Designing a minibinder for a thioredoxin domain protein

How does a small helical protein grip a surface where oily side chains lie among charged ones? It must cover the former while giving the latter partners that compensate for displaced water. That is the problem posed by our target, a thioredoxin domain-containing protein from Acidithiobacillaceae.

The target: MVQKVSELGFWQRMSESRDWVILFFSSAGCASCKHWRRLLSEYERQRSDLVVWEVDAGIDMGLTREFEVYHLPALFLFRDGRYQRPIQVEARLPALDAWLKAREQWPAEELP

The starting binder, of 79 residues: DDYMDRFYDYYYAFKRYLRRGDVDAALQAFRQIVDVANDKTGQDFDRYYDRIEDLLYNGDGYYYYYRIYFFDLYFRLRA

Co-folded model of the target and the binder:
Amino acid sequence: MVQKVSELGFWQRMSESRDWVILFFSSAGCASCKHWRRLLSEYERQRSDLVVWEVDAGIDMGLTREFEVYHLPALFLFRDGRYQRPIQVEARLPALDAWLKAREQWPAEELP
Amino acid sequence: DDYMDRFYDYYYAFKRYLRRGDVDAALQAFRQIVDVANDKTGQDFDRYYDRIEDLLYNGDGYYYYYRIYFFDLYFRLRA
């Protein structure tokens, strides 16, 4: 089950993470977010070293603004508490998996 | 809300100065946020200034973690 997180204490919690984290921004009115949530829930079950954190973009506006989220869904990759890059890939498990594996050794990008 | 407008004005200034490598100016922008938070809450957040200063001058690749302190102050200003 995709874990819902709030912006309260978010950066402290992220600083303590030793996982791959997919940060997933969504809202209740976002139909494509429902599909992504199911896909991400399945992916999380397949990988013990990866967790998905879901943020409600309509509630957690500080995080939404910090990641400059203008369109939903928006997905971002973290590793060991460090921001890596935006995830931009087709909403299919094989595509997401290949995308992540191809980029495991890429240098981290800077947050805006 | 005037507190949140001031927070973002100073936070974006902090990021701009830090990007330019002007650590002293970045720290002064953060000082302004601490002062706003002290004023609103009646509490003393001056220790956050010391933590950010240490992180920016002595942090080894952990400069990213300044967000811990900024967003704690964000919540206090938003509350």

Every structure here, and every verdict on binding, is computed rather than measured.

The binder's fourth helix gathers Tyr64, Arg67, Ile68 and Phe71 around target Trp11. Its first helix presents Tyr8 and Tyr12 to target Arg65, and Tyr11 and Lys15 to target Glu66. Each round makes replacements in the best binder so far, the working design.

Round 1. Q: Is the Y74R variant going to bind the target worse? A: Yes, far worse, by prediction. Binder Tyr74, on the fourth helix, rests against target Gly62 and hydrogen-bonds to its backbone. With arginine, no reliable binding arrangement emerges. In these surroundings, a flexible charged chain may be a poor substitute for the ring, so tyrosine stays.

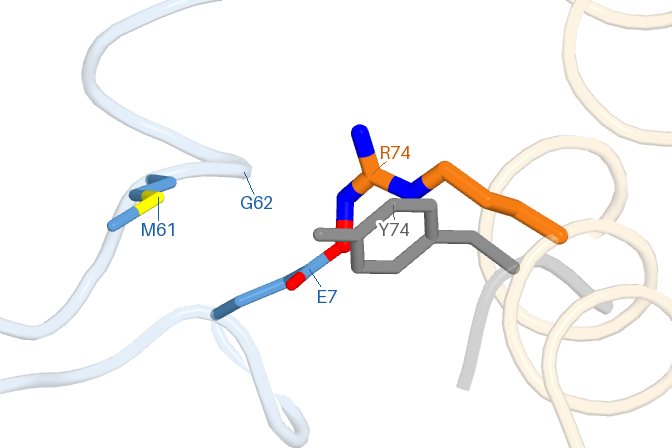
Y74R beside target Glu7, Met61 and Gly62, with the old side chain gray, the new one orange and target residues blue. Throughout, dashed lines are the polar contacts of just the one model drawn; the text goes by what most predictions agree on, which may be fewer bonds.

Round 2. Q: Is F75H harmful or helpful? A: Helpful, the prediction says. Binder Phe75, on the fourth helix, lies against target Glu7 and Leu8. Histidine preserves that fit and adds a hydrogen bond to the Glu7 backbone, although binder Arg78 loses its salt bridge to Glu7. A polar ring plausibly suits this partly polar loop. F75H enters the working design.

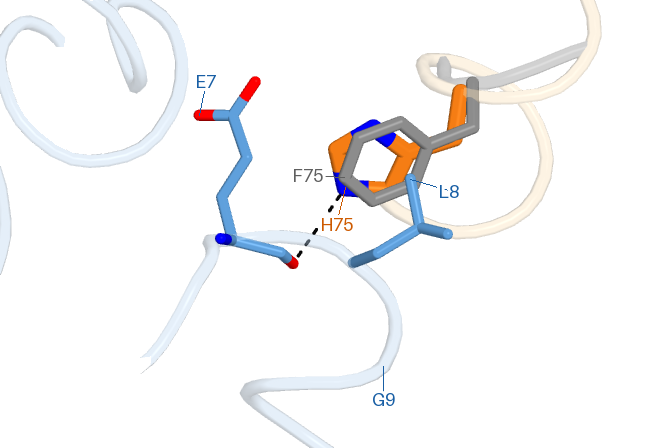
F75H beside target Glu7, Leu8 and Gly9.

Round 3. Q: With His75 in the binder, what does Y74R do to the strength of the complex? A: It is predicted to weaken it greatly. Binder Tyr74 now just leans on target Gly62, yet replacing it again leaves the docking uncertain. The neighboring histidine does not rescue arginine, which is dropped.

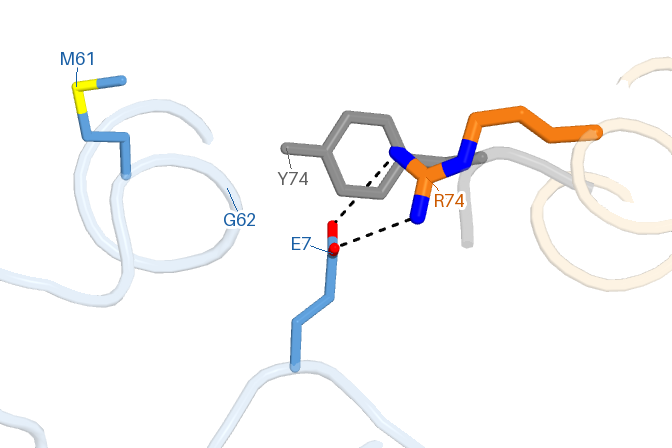
Y74R near target Glu7, Met61 and Gly62.

Round 4. Q: Does the binder bind the target better with Y62W? A: No, far worse, as modelled. On the binder's fourth helix, Tyr62 touches target Arg82. Tryptophan meets target Ser15 instead, while binder Tyr64 takes up contact with Arg82. The larger ring may disturb the fit, though these shifts hardly explain so large a loss. Tyrosine remains.

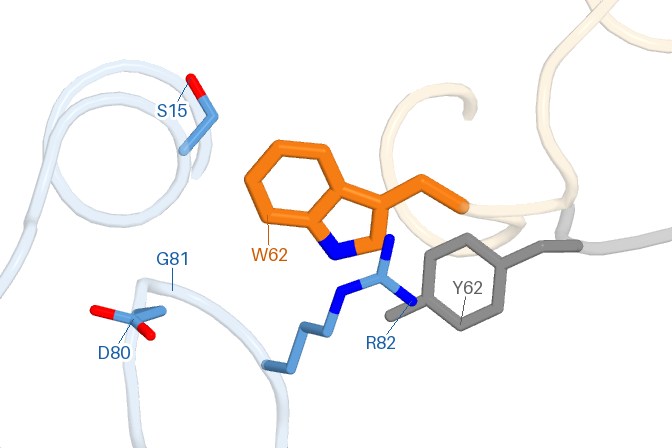
Y62W with target Ser15, Asp80, Gly81 and Arg82.

Round 5. Q: Is the variant with Y10H, Y12D and Y64N going to bind worse? A: Yes, the predicted loss is large. Binder Tyr10 has no lasting partner, but Tyr12 hydrogen-bonds to target Arg65, and binder Tyr64 nestles among target Trp11, Phe78, Tyr83 and Leu111. Short polar side chains probably cannot cover the same surface. The variant has no dependable placement and is discarded.

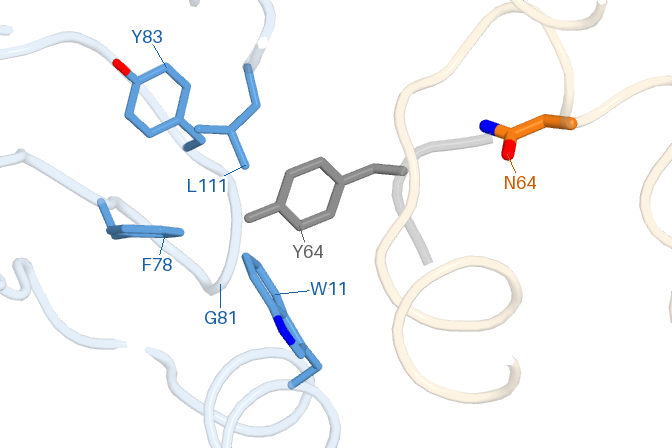
Y64N overlaid on the earlier pose, with target Trp11, Phe78, Tyr83 and Leu111.

Round 6. Q: Are R67Y, F71K and H75N harmful or helpful? A: Very harmful, in the model. Binder Arg67 and Phe71 both flank target Trp11 and Glu66, with the arginine forming a salt bridge to Glu66, while binder His75 holds the target's Glu7 backbone. Removing that bridge and putting lysine against tryptophan could each explain why no clear complex appears. None is kept.

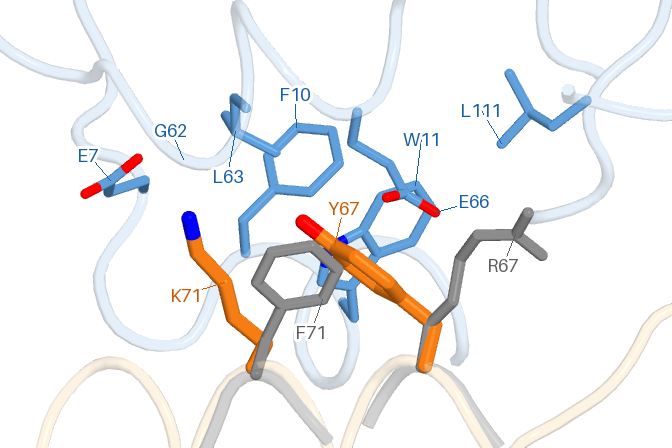
R67Y and F71K overlaid on the earlier pose, around target Trp11, Gly62, Glu66 and Leu111.

Round 7. Q: What do R19W, Y62F and I68L do to the strength of the complex? A: They weaken it sharply, by prediction. Binder Arg19, on the first helix, grazes target Leu111 and Pro112; binder Tyr62 meets target Arg82; and binder Ile68 sits against target Trp11 and Gln12. Although Y62F and I68L look conservative, the variant cannot be placed reliably. The contacts single out no culprit, and the working design stands.

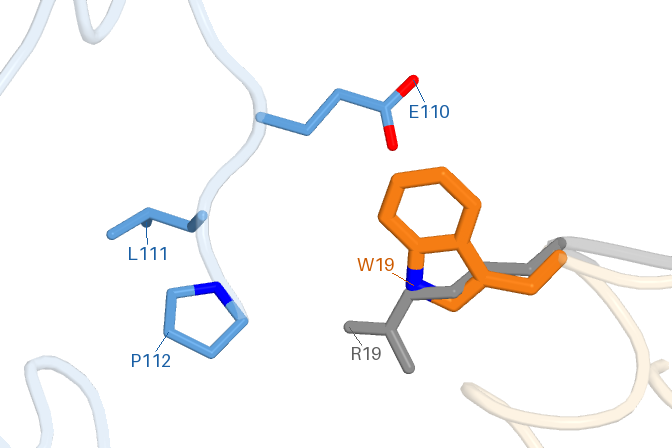
R19W overlaid on the earlier pose, beside target Glu110, Leu111 and Pro112.

Round 8. Q: Does the binder do better with R19V, Y74R and H75R? A: No, computed binding is far worse. Besides shortening the peripheral binder Arg19, this exchanges the rings facing target Gly62, Glu7 and Leu8 for adjacent arginines. Glu7 offers an opposite charge, but no convincing pose results, perhaps because too much ring packing is lost. The set is rejected.

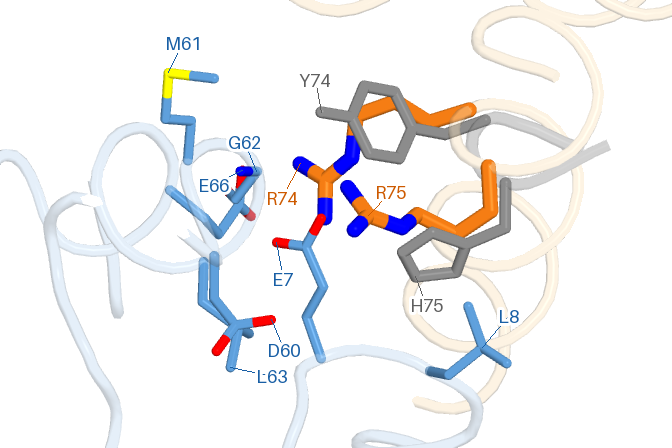
Y74R and H75R overlaid on the earlier pose, near target Glu7, Leu8 and Gly62.

Round 9. Q: Is the variant with Y12Q, R67M and I68Q going to bind worse? A: Yes, far worse binding is expected. Binder Tyr12 gives up its ring against target Arg65, methionine cannot reproduce the salt bridge to target Glu66, and I68Q brings a polar amide to target Trp11. Any of these might account for the unsettled docking, and none goes forward.

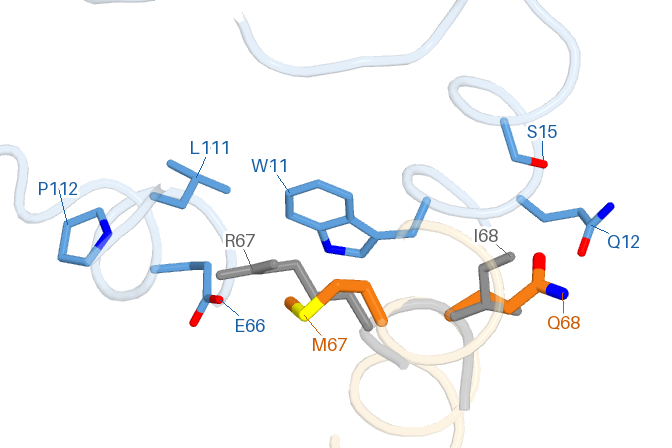
R67M and I68Q overlaid on the earlier pose, with target Trp11, Gln12 and Glu66.

Round 10. Q: Are Y12D, R67L and Y74I harmful or helpful? A: Severely harmful, the calculation suggests. The binder loses its rings against target Arg65 and Gly62. Leucine might still cover target Trp11, but it offers no charge to target Glu66. No trustworthy arrangement is found, and the working design is unchanged.

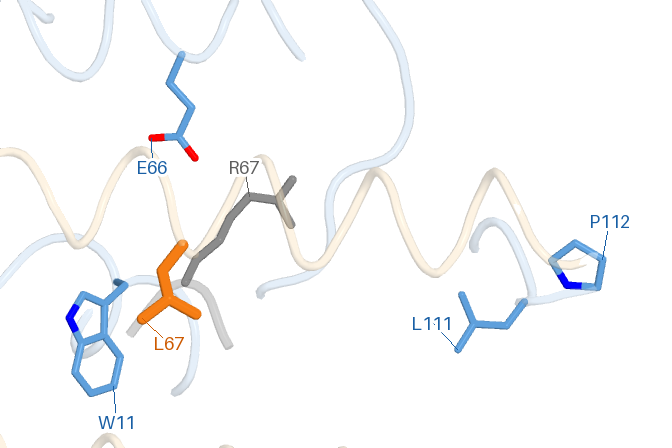
R67L among target Trp11, Glu66, Leu111 and Pro112.

Round 11. Q: What do Y11H, F71Y and H75Y do to the strength of the complex? A: They greatly reduce its predicted strength. Binder Tyr11 hydrogen-bonds to target Glu66, binder Phe71 fits among target Trp11, Gly62 and Glu66, and binder His75 meets target Glu7 and Leu8. Every replacement is aromatic, yet the pose becomes doubtful, suggesting that ring size and polarity matter too. All are dropped.

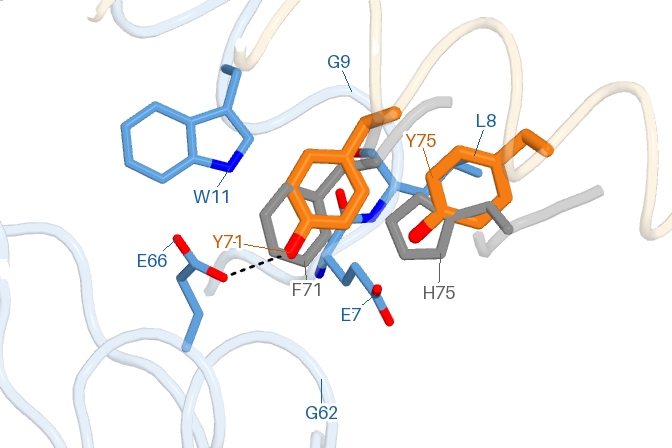
F71Y and H75Y with target Glu7, Leu8, Trp11, Gly62 and Glu66.

Round 12. Q: Does the binder bind better with D35N, Y74R and R78K? A: Yes, better, by prediction. Where binder Tyr74 leans on target Gly62, Arg74 forms a salt bridge with target Glu7. Binder positions 35, on the second helix, and 78, on the fourth, lack steady target contacts before and after. Elsewhere, binder Tyr63 takes over target Arg82 from binder Tyr62 and hydrogen-bonds to the target's Tyr83 backbone. Binder Arg19 bonds to the target's Leu111 backbone, while binder Tyr64 leaves target Trp11 and Tyr83. Since Y74R alone fares badly, one or both companions presumably help accommodate it, though the contacts do not show how. All three join the working design.

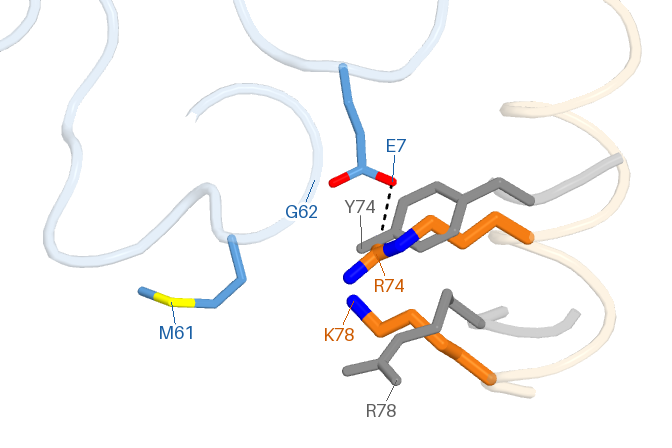
Y74R and R78K near target Glu7, Met61 and Gly62.

Round 13. Q: Is the variant with Y64K, I68Y and H75F going to bind worse? A: Yes, much worse, as computed. Binder Tyr64 now touches target Ser15 and hydrogen-bonds to the target's Gly81 backbone. Lysine removes that ring, I68Y may crowd target Trp11 and Gln12, and H75F restores the original ring beside target Leu8. The variant finds no definite seat and is set aside.

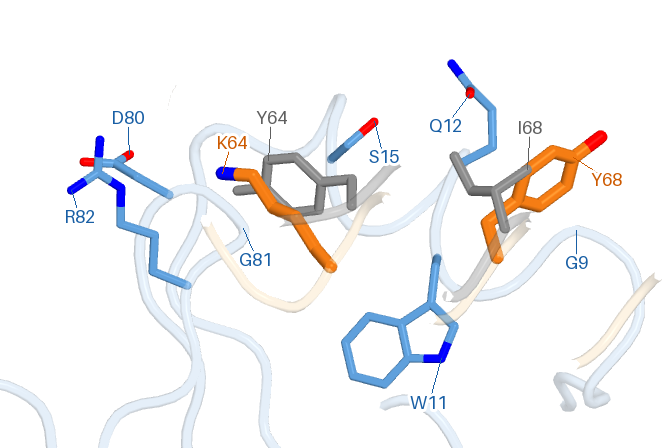
Y64K and I68Y overlaid on the earlier pose, with target Trp11, Gln12, Ser15 and Gly81.

Round 14. Q: Are D2Y, R19K and I33V harmful or helpful? A: Helpful, according to the model. Binder Arg19 has a salt bridge to target Glu110 and hydrogen bonds to the target backbone at Leu111 and Pro112. Lysine retains only the Leu111 bond. Binder positions 2 and 33, on the first and second helices, have no steady target partner either way. The contacts leave the gain unexplained, and the replacements are carried forward together.

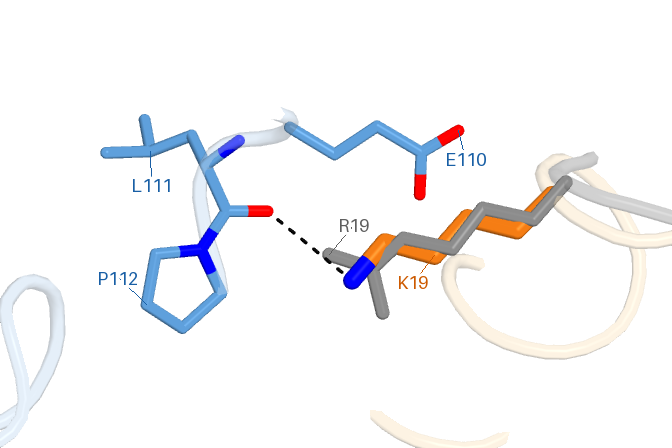
R19K beside target Glu110, Leu111 and Pro112.

Round 15. Q: What do Y12Q, R67I and F71H do to the strength of the complex? A: They are expected to weaken it severely. They remove the tyrosine bonded to target Arg65 and the arginine paired with target Glu66, and put a smaller, more polar ring beside target Trp11. Each could contribute to the loss of a credible pose. The working design stands.

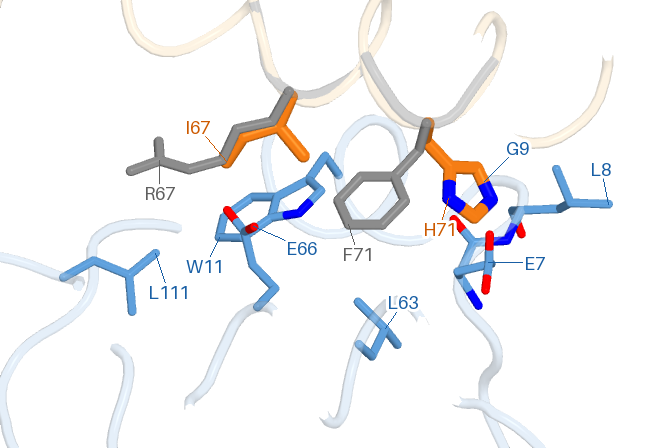
F71H and R67I overlaid on the earlier pose, near target Glu7, Trp11 and Glu66.

Round 16. Q: Does the binder bind better with Y12D, K40R and I52M? A: No, predicted binding is far worse. Binder Asp12 makes a salt bridge to target Arg65 in place of tyrosine's hydrogen bond, while binder positions 40 and 52, on the second and third helices, still lack steady target contacts. Packing is gained at target Ser15, Glu66 and Arg82, but binder Lys19 and Tyr63 lose their bonds to the target backbone, and Tyr63 leaves Arg82. Those losses may outweigh the new charge pair. The set is rejected.

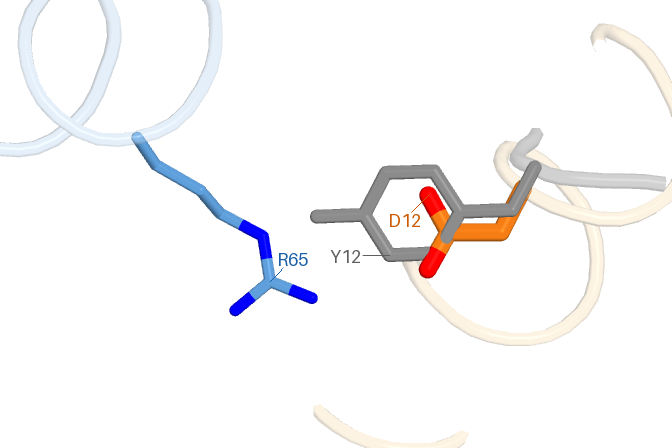
Y12D beside target Arg65.

The best design comes from round 14. It carries D2Y, R19K, I33V, D35N, Y74R, F75H and R78K, and is predicted to bind far better than the start.

Its sequence: DYYMDRFYDYYYAFKRYLKRGDVDAALQAFRQVVNVANDKTGQDFDRYYDRIEDLLYNGDGYYYYYRIYFFDLRHRLKA

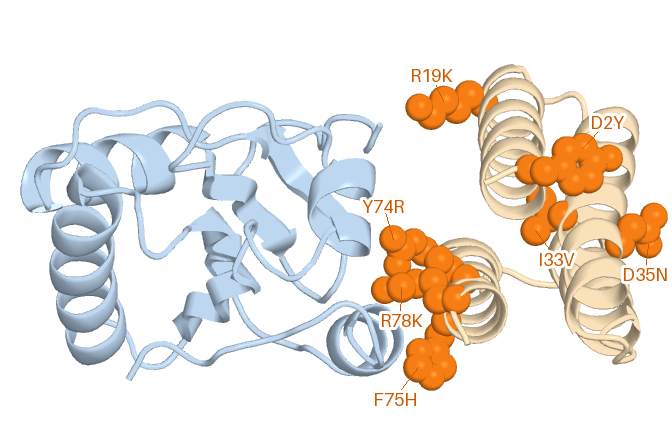
The final complex, with the target pale blue, the binder pale orange and side chains that differ from the start as orange spheres.

What, then, does this target want? The predictions favor covering target Trp11 with the binder's aromatic Tyr64 and Phe71, branched Ile68 and long Arg67. They favor meeting target Glu66 with positive charge from binder Arg67 and Lys15 and a hydrogen bond from binder Tyr11, and flanking target Arg65 with binder Tyr8 and Tyr12. Much of this rests on grouped replacements, so individual contributions remain uncertain.

At the edges, the favored binder places a small polar ring, His75, against target Leu8, and reaches the target backbone through Lys19 and Tyr63. Binder Arg74 pairs with target Glu7, but is favored here only alongside D35N and R78K. The predictions argue against tryptophan at binder position 62, and against combinations that remove the charge at 67, strip the ring from 12, or put more polar side chains at 64, 68 and 71.